Scientist: How does a nanobody grip a surface where glutamates and an arginine lie among nonpolar side chains and exposed backbone? That is the problem at this site on a DUF2703 domain-containing protein from a Deltaproteobacteria bacterium.

The target is: MRKILVEYLRLEKEGNTCSRCASSEDVVKRVVREFSEENPGVEIELKEIPLDEKRIGESNTLRINGKDIKEILKTGEEIKTLCVSGCDMIGGTMYCNSFVYKGKVVDSLPEEMLREALRLVIDKA

The starting nanobody is: QVQLQESGGGSVQPGGSLTLSCAASGYDDIILRMGWFRQAPGKENEGVAAINIENGRTTYADSVKGRFTISRDNAKDTVYLRMNSLKPEDTAIYYCASLSFNPRTNKFRWYWGQGTQVTVSS

Folding the sequences together gives this model.
């Protein structure tokens, strides 16, 4: 049986997160369930890790078995973009992680990006 | 933890029918999907049929479409596999399996029964 730990890190303040993180988190929950349905013999644990304002720079980070999705897919450098909803939450300027997938910078985690990363992890196990 | 109890296996002649049942118990988890897998001697485990517990949608392997029907009893956490027009190629150990979700640990995990033998021979 193959065990996978999926960790999603996002800013949480007063029970809320920024819009890109909320969107990414919805994708993570749905894809993890669907991937589990499609892959008997795989156990997946999902950890949603709330961050405080001191760890803003880690917001919108996805790890699989401790390894960042950017490293798994070899998509290069960490990219941060202005997070307007996060700025409103903290009353200041906030830059959040963005994803690079198929040559495009996107704010929210693409579903296909997570599926590809999960496939690579179970194939390399 | 989910426990699965299969029953209904046995021997039949080609063209015969059998119905397998699988009862789920001891659930601390939410059962998301139940289904049947089979393994013939010297072959890999093959998915046969599955049902999504929440919405009742079913899937079947191509080799059994039109011959096998999976269904469930909502009141008893039991699924059934009605197997018609059985062929010698259907001879295998049939395993009930479930995908379950523990909302306290956020774990998605497959559970397996011990298997029941189905033999199709004249």

Colleague: The site spans a helix, a loop and a strand, and the binder's CDR3 pairs with that strand. All structures and outcomes here are computed predictions, not assay measurements. Numbering runs sequentially along each chain, without an antibody scheme.

Scientist: What does R109Y do? In CDR3, the binder's R109 lies against target E43 and forms a salt bridge with it.

Colleague: The modelled interaction gets much weaker, and the variant has no reliable placement. Tyrosine gives up the positive charge and adds a bulky ring, either of which could be responsible.

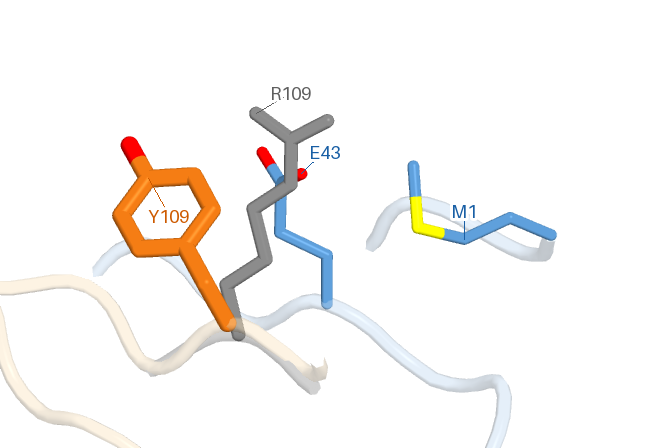
R109Y is laid onto the earlier pose near target M1 and E43, with the old side chain gray, the new one orange and target residues blue. Throughout, dashed lines are the polar contacts of just the one model drawn; the discussion ignores those that don't recur across predictions.

Scientist: And L32R/E54Q? Binder L32 in CDR1 rests on target R33, while binder E54 in CDR2 pairs with that arginine's charge.

Colleague: Together they are expected to reduce affinity sharply. The geometry is uncertain, but adding a positive charge beside an arginine while removing a negative one plausibly causes repulsion.

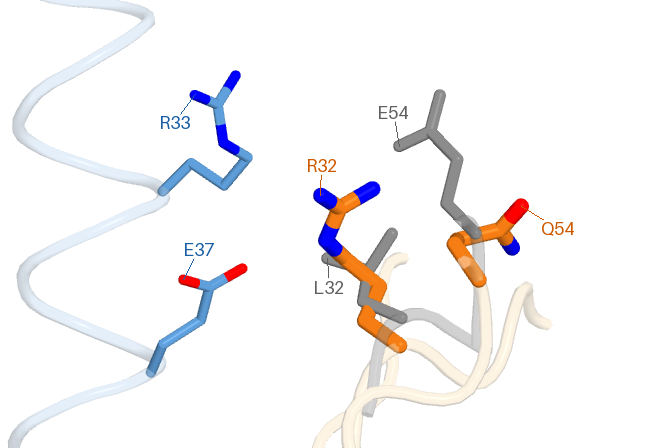
L32R/E54Q is shown with target R33 and E37.

Scientist: The binder has its own R33, in CDR1, which grazes target E37. What about R33G/E54R, changing both it and the salt bridge partner of target R33?

Colleague: Predicted binding is far weaker, with no dependable pose. Glycine may loosen CDR1, and the new arginine may repel the target's, but the two effects can't be separated.

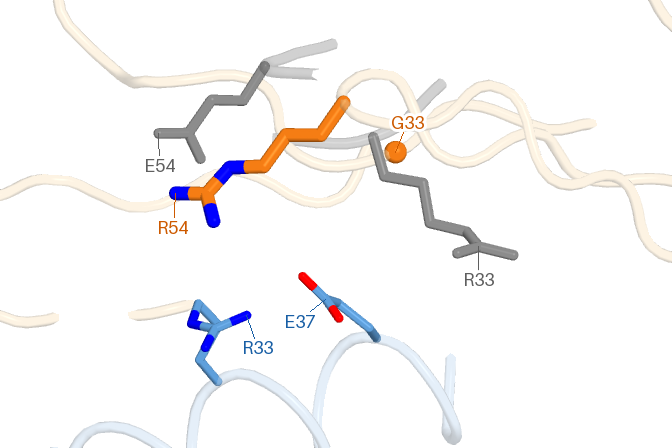
R33G/E54R appears beside target R33 and E37.

Scientist: Binder F108, in CDR3, sits against V32, R33 and S36 of the target helix, and its backbone hydrogen-bonds to that of target I44. How does F108Q fare?

Colleague: Expected affinity drops steeply, and the complex can't be modelled with confidence. A flexible polar amide is probably a poor substitute for the ring's broad packing surface.

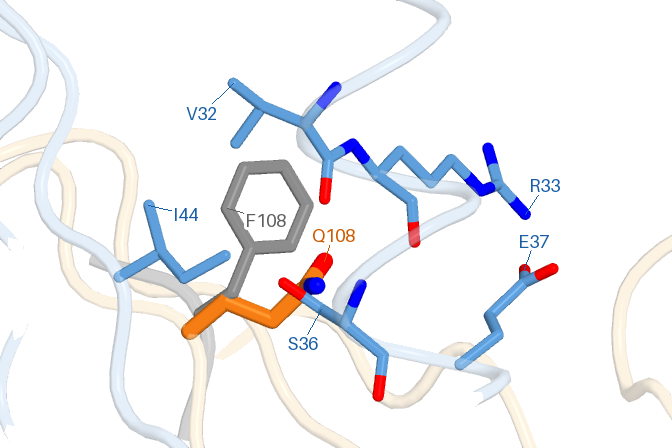
F108Q is overlaid on the earlier pose among target V32, R33, S36 and I44.

Scientist: What happens with L32D/K107R? Binder L32 touches target R33, and K107 in CDR3 bridges to target E43 while lying against E45.

Colleague: This variant interacts much more weakly in the model and has no trustworthy arrangement. Aspartate might seem suited to an arginine neighbor, but it removes leucine's nonpolar surface. That could be the cost, though neither swap is isolated here.

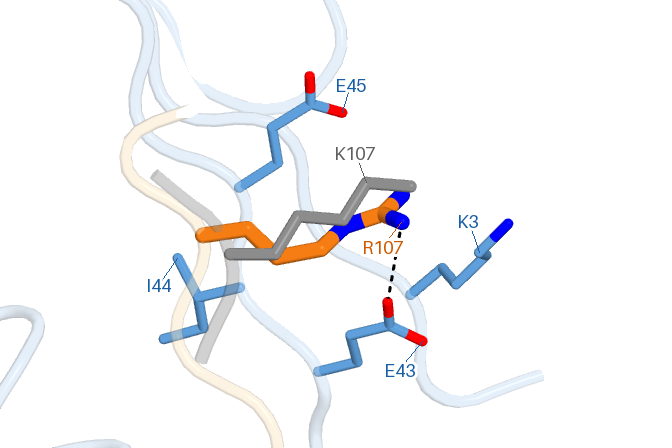
The K107R swap is shown near target E43, I44 and E45.

Scientist: F108H puts a different ring where phenylalanine meets the target helix. What follows?

Colleague: A large loss of predicted affinity follows, again without a reliable pose. Histidine is smaller and more polar, so a ring alone appears insufficient. The starting design remains the running best.

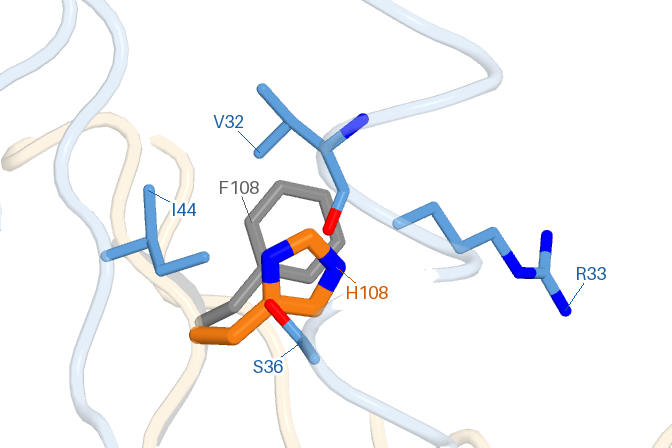
F108H is laid onto the earlier pose beside target V32, R33, S36 and I44.

Scientist: Binder L99, also in CDR3, lies against target S36 and E37. What does L99H do?

Colleague: The modelled interaction gets much stronger, and this becomes the running best. H99 keeps those neighbors, reaches target R33, and hydrogen-bonds to target S36 and the backbone of E37. Target E37 also gains a salt bridge from binder R33 and a bond to its backbone from binder W110. In exchange, binder N106 loses some contact with target L46, and F108 slips off target S36. Histidine probably helps by satisfying polar groups that leucine could only cover.

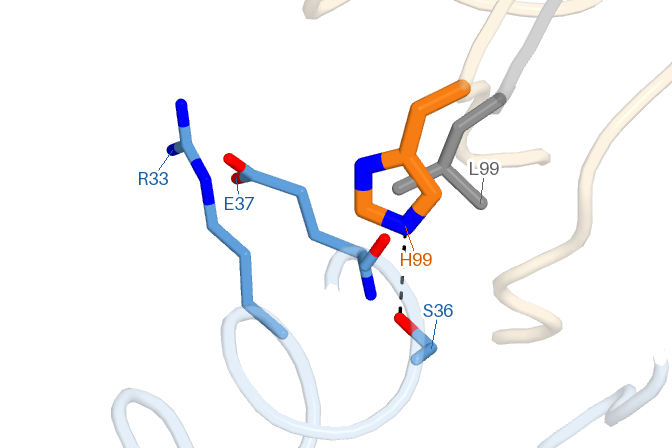
L99H is shown against target R33, S36 and E37.

Scientist: With H99 carried forward, binder F108 rests on target V32 and R33. How about F108Y?

Colleague: Predicted affinity is essentially unchanged, so phenylalanine stays. Tyrosine keeps the same contacts and reaches target S36, while binder N106 regains a hydrogen bond to the backbone of target L46. The shared six-membered ring seems to be what counts.

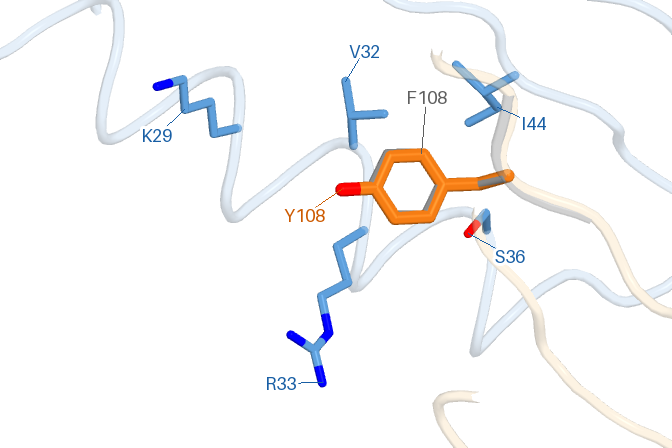
F108Y appears with target K29, V32, R33, S36 and I44.

Scientist: What of H99S/W110V? Binder H99 bonds to the target helix, and W110 in CDR3 covers target E37 and P40 while bonding to the backbone of S36 and E37.

Colleague: That pair is expected to reduce affinity greatly, and no convincing pose emerges. Both side chains shrink, which likely strips away packing and hydrogen bonds around the end of the helix.

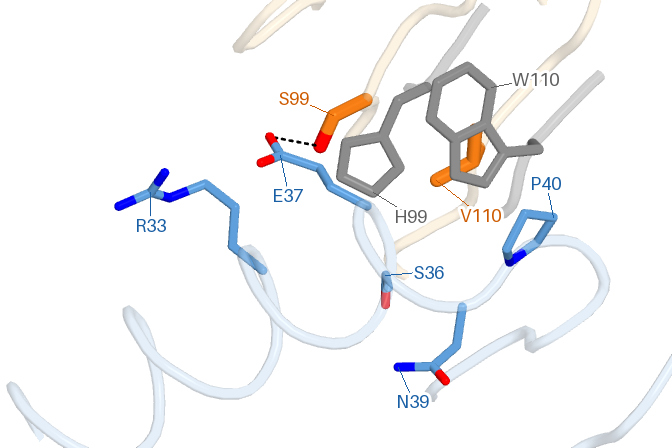
H99S/W110V is shown near target R33, S36, E37 and P40.

Scientist: And N106Q/F108Y? Binder N106 in CDR3 pairs backbone to backbone with target L46, as F108 does with target I44 while its ring meets the helix.

Colleague: The modelled interaction holds about level, and neither swap is kept. Both backbone pairings persist, and tyrosine again touches target S36. Glutamine is presumably tolerated because a main-chain bond doesn't require a particular side chain.

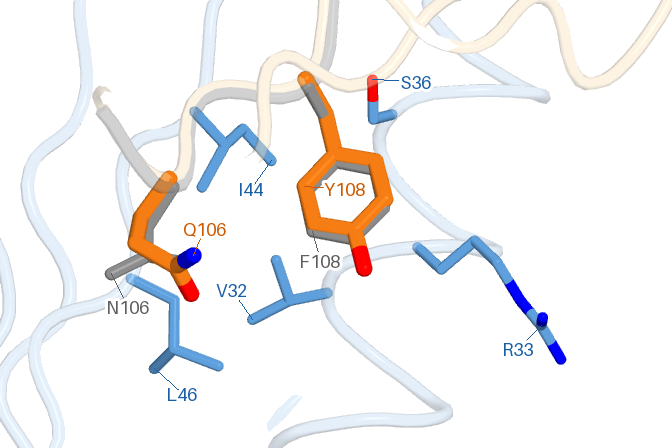
N106Q/F108Y is drawn with target V32, R33, S36, I44 and L46.

Scientist: What does H99Y do, given that the histidine nestles against target R33, S36 and E37?

Colleague: It makes predicted binding far weaker and leaves the binder's placement unresolved. Tyrosine is longer and can't put a polar atom where histidine's ring nitrogens sit. Since leucine also does less well, this position seems to need both compact shape and hydrogen bonding.

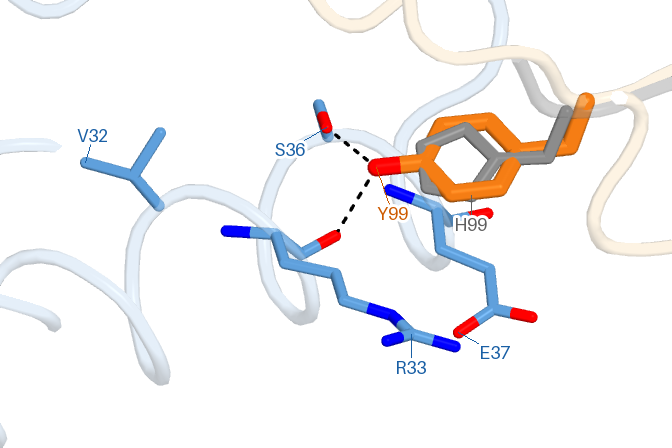
H99Y appears beside target V32, R33, S36 and E37.

Scientist: Binder R33 and R109 now form salt bridges with target E37 and E43, respectively. How does R33M/R109A compare?

Colleague: The modelled interaction gets weaker. Methionine and alanine still touch those glutamates, but the salt bridges vanish. Binder W110 also loses its bond to the backbone of target E37, although N106 recovers contact with target L46. Lost charge pairing is the likely cause, with each arginine's share unknown.

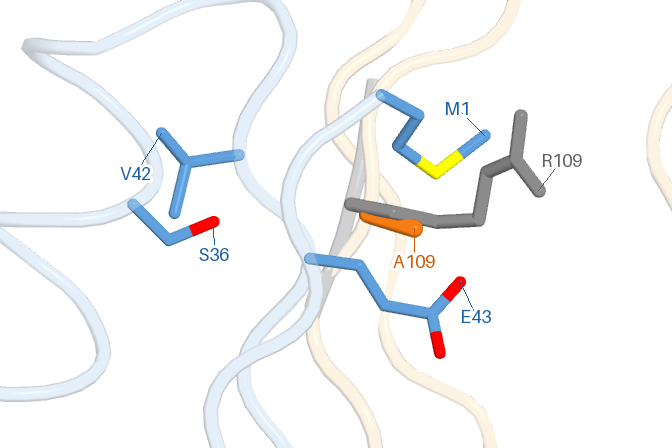
The R109A swap is shown with target M1, S36, V42 and E43.

Scientist: What about L32Y/F108W? Both original binder residues lean on target R33, and F108 also meets target V32.

Colleague: Expected affinity stays about the same, so the running best stands. Y32 still lies on target R33, W108 keeps its contacts and adds target S36, and binder E54 picks up a salt bridge to target R33. There appears to be room for larger rings, but the contacts don't explain why the additions bring no gain.

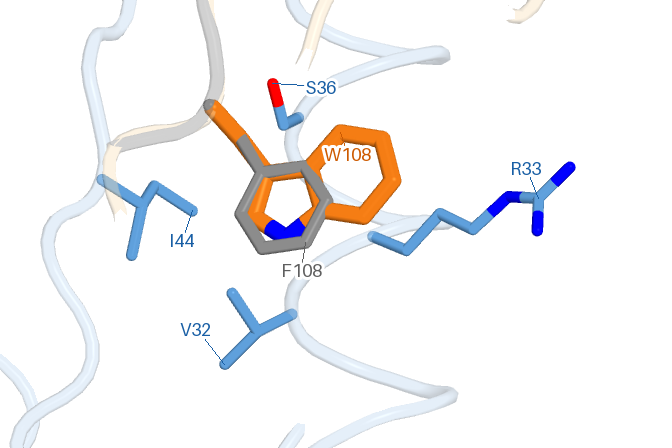
The F108W swap is drawn among target V32, R33, S36 and I44.

Scientist: L32I exchanges the leucine on target R33 for its isomer. What is the result?

Colleague: It is expected to reduce affinity. Isoleucine only brushes that arginine, even as binder F108 gains contact with target S36. Branching close to the backbone probably keeps it from covering the arginine as leucine and tyrosine do.

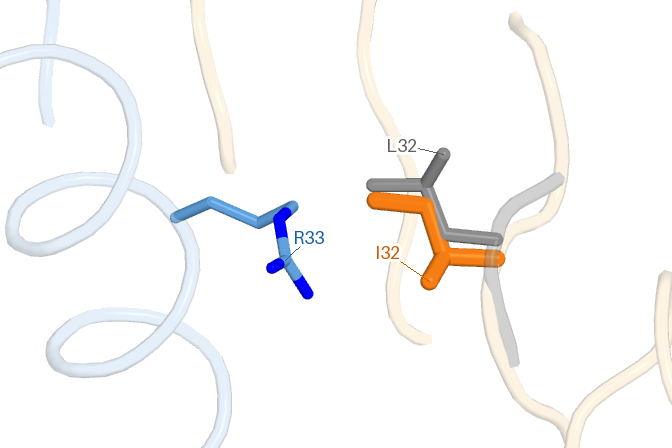
L32I is shown next to target R33.

Scientist: And F108I, replacing the ring that lies on target V32 and R33?

Colleague: Computed binding weakens greatly, with no credible pose. Nonpolar character alone seems inadequate here, perhaps because a branched side chain lacks a wide, flat face.

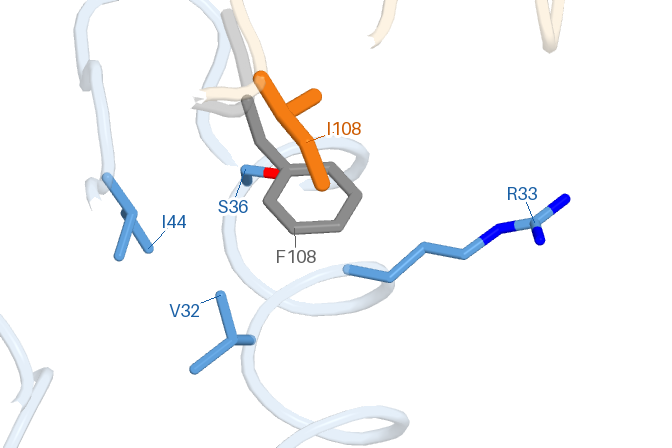
F108I is overlaid on the earlier pose with target V32, R33, S36 and I44.

Scientist: How does F108R fare on that same patch of helix?

Colleague: The modelled interaction gets far weaker. Arginine fits against target V32, R33 and S36 and keeps the backbone bond to I44, but it brings its positive charge close to target R33. Binder L32 and H99 both lose their packing on that residue, suggesting that repulsion disturbs the neighboring contacts too.

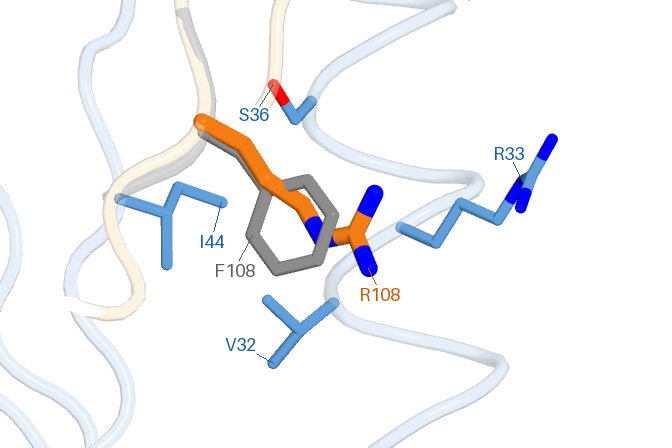
F108R appears among target V32, R33, S36 and I44.

Scientist: What does K107R/W110Y do? Binder K107 touches target E43 and E45 but forms a salt bridge only with E43. Binder W110 covers target E37 and P40 and bonds to the backbone of S36 and E37.

Colleague: This variant is expected to enhance affinity and becomes the running best. R107 bridges to both glutamates. Y110 keeps the packing and the bond to target E37 but drops the one to S36, and binder N106 regains its fuller contact with target L46. Arginine's broad charged group may span the acidic pair better than lysine, though the gain could come from either swap or both.

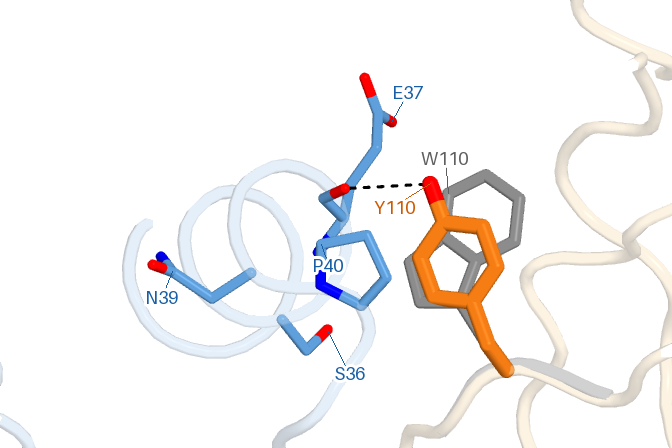
The W110Y swap is shown with target S36, E37, N39 and P40.

Scientist: Which design comes out best overall?

Colleague: It is L99H/K107R/W110Y, which has a confidently modelled interface and much stronger predicted binding than the start.

Its sequence is: QVQLQESGGGSVQPGGSLTLSCAASGYDDIILRMGWFRQAPGKENEGVAAINIENGRTTYADSVKGRFTISRDNAKDTVYLRMNSLKPEDTAIYYCASHSFNPRTNRFRYYWGQGTQVTVSS

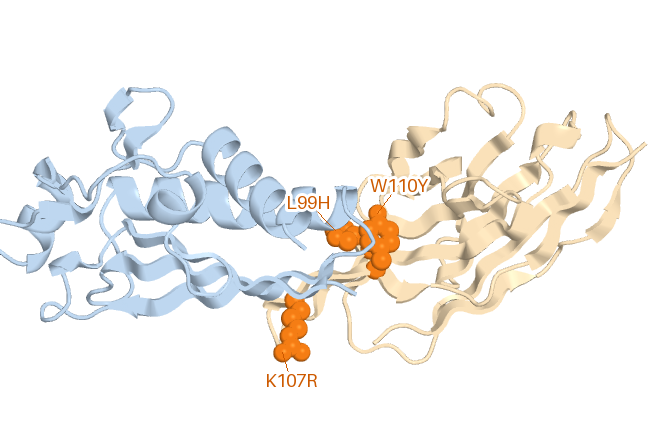
The whole final complex shows the target in pale blue and the binder in pale orange, with the side chains of L99H/K107R/W110Y as orange spheres.

Scientist: So what does this target want from a binder?

Colleague: Along the target helix, the predictions favor histidine at binder position 99 to bond with S36 and E37, and a large aromatic ring at 108 over V32 and R33. Phenylalanine and tyrosine perform alike there, as does tryptophan alongside L32Y. Binder position 32 needs to cover target R33, as leucine does. Target P40 is covered by an aromatic at binder position 110, together with framework residues F37 and W112.

Along the strand, they favor backbone pairing from binder positions 106 and 108, with arginines at 107 and 109 facing the glutamates. Binder R33 supplies a similar partner for target E37 on the helix.

The predictions argue against a small polar, branched or positive side chain at 108, tyrosine at 99 or 109, and isoleucine at 32. Less certainly, because those swaps come in pairs, they also discourage charging position 32, replacing E54, shrinking 99 and 110 together, and removing the binder arginines that meet the target's acidic residues.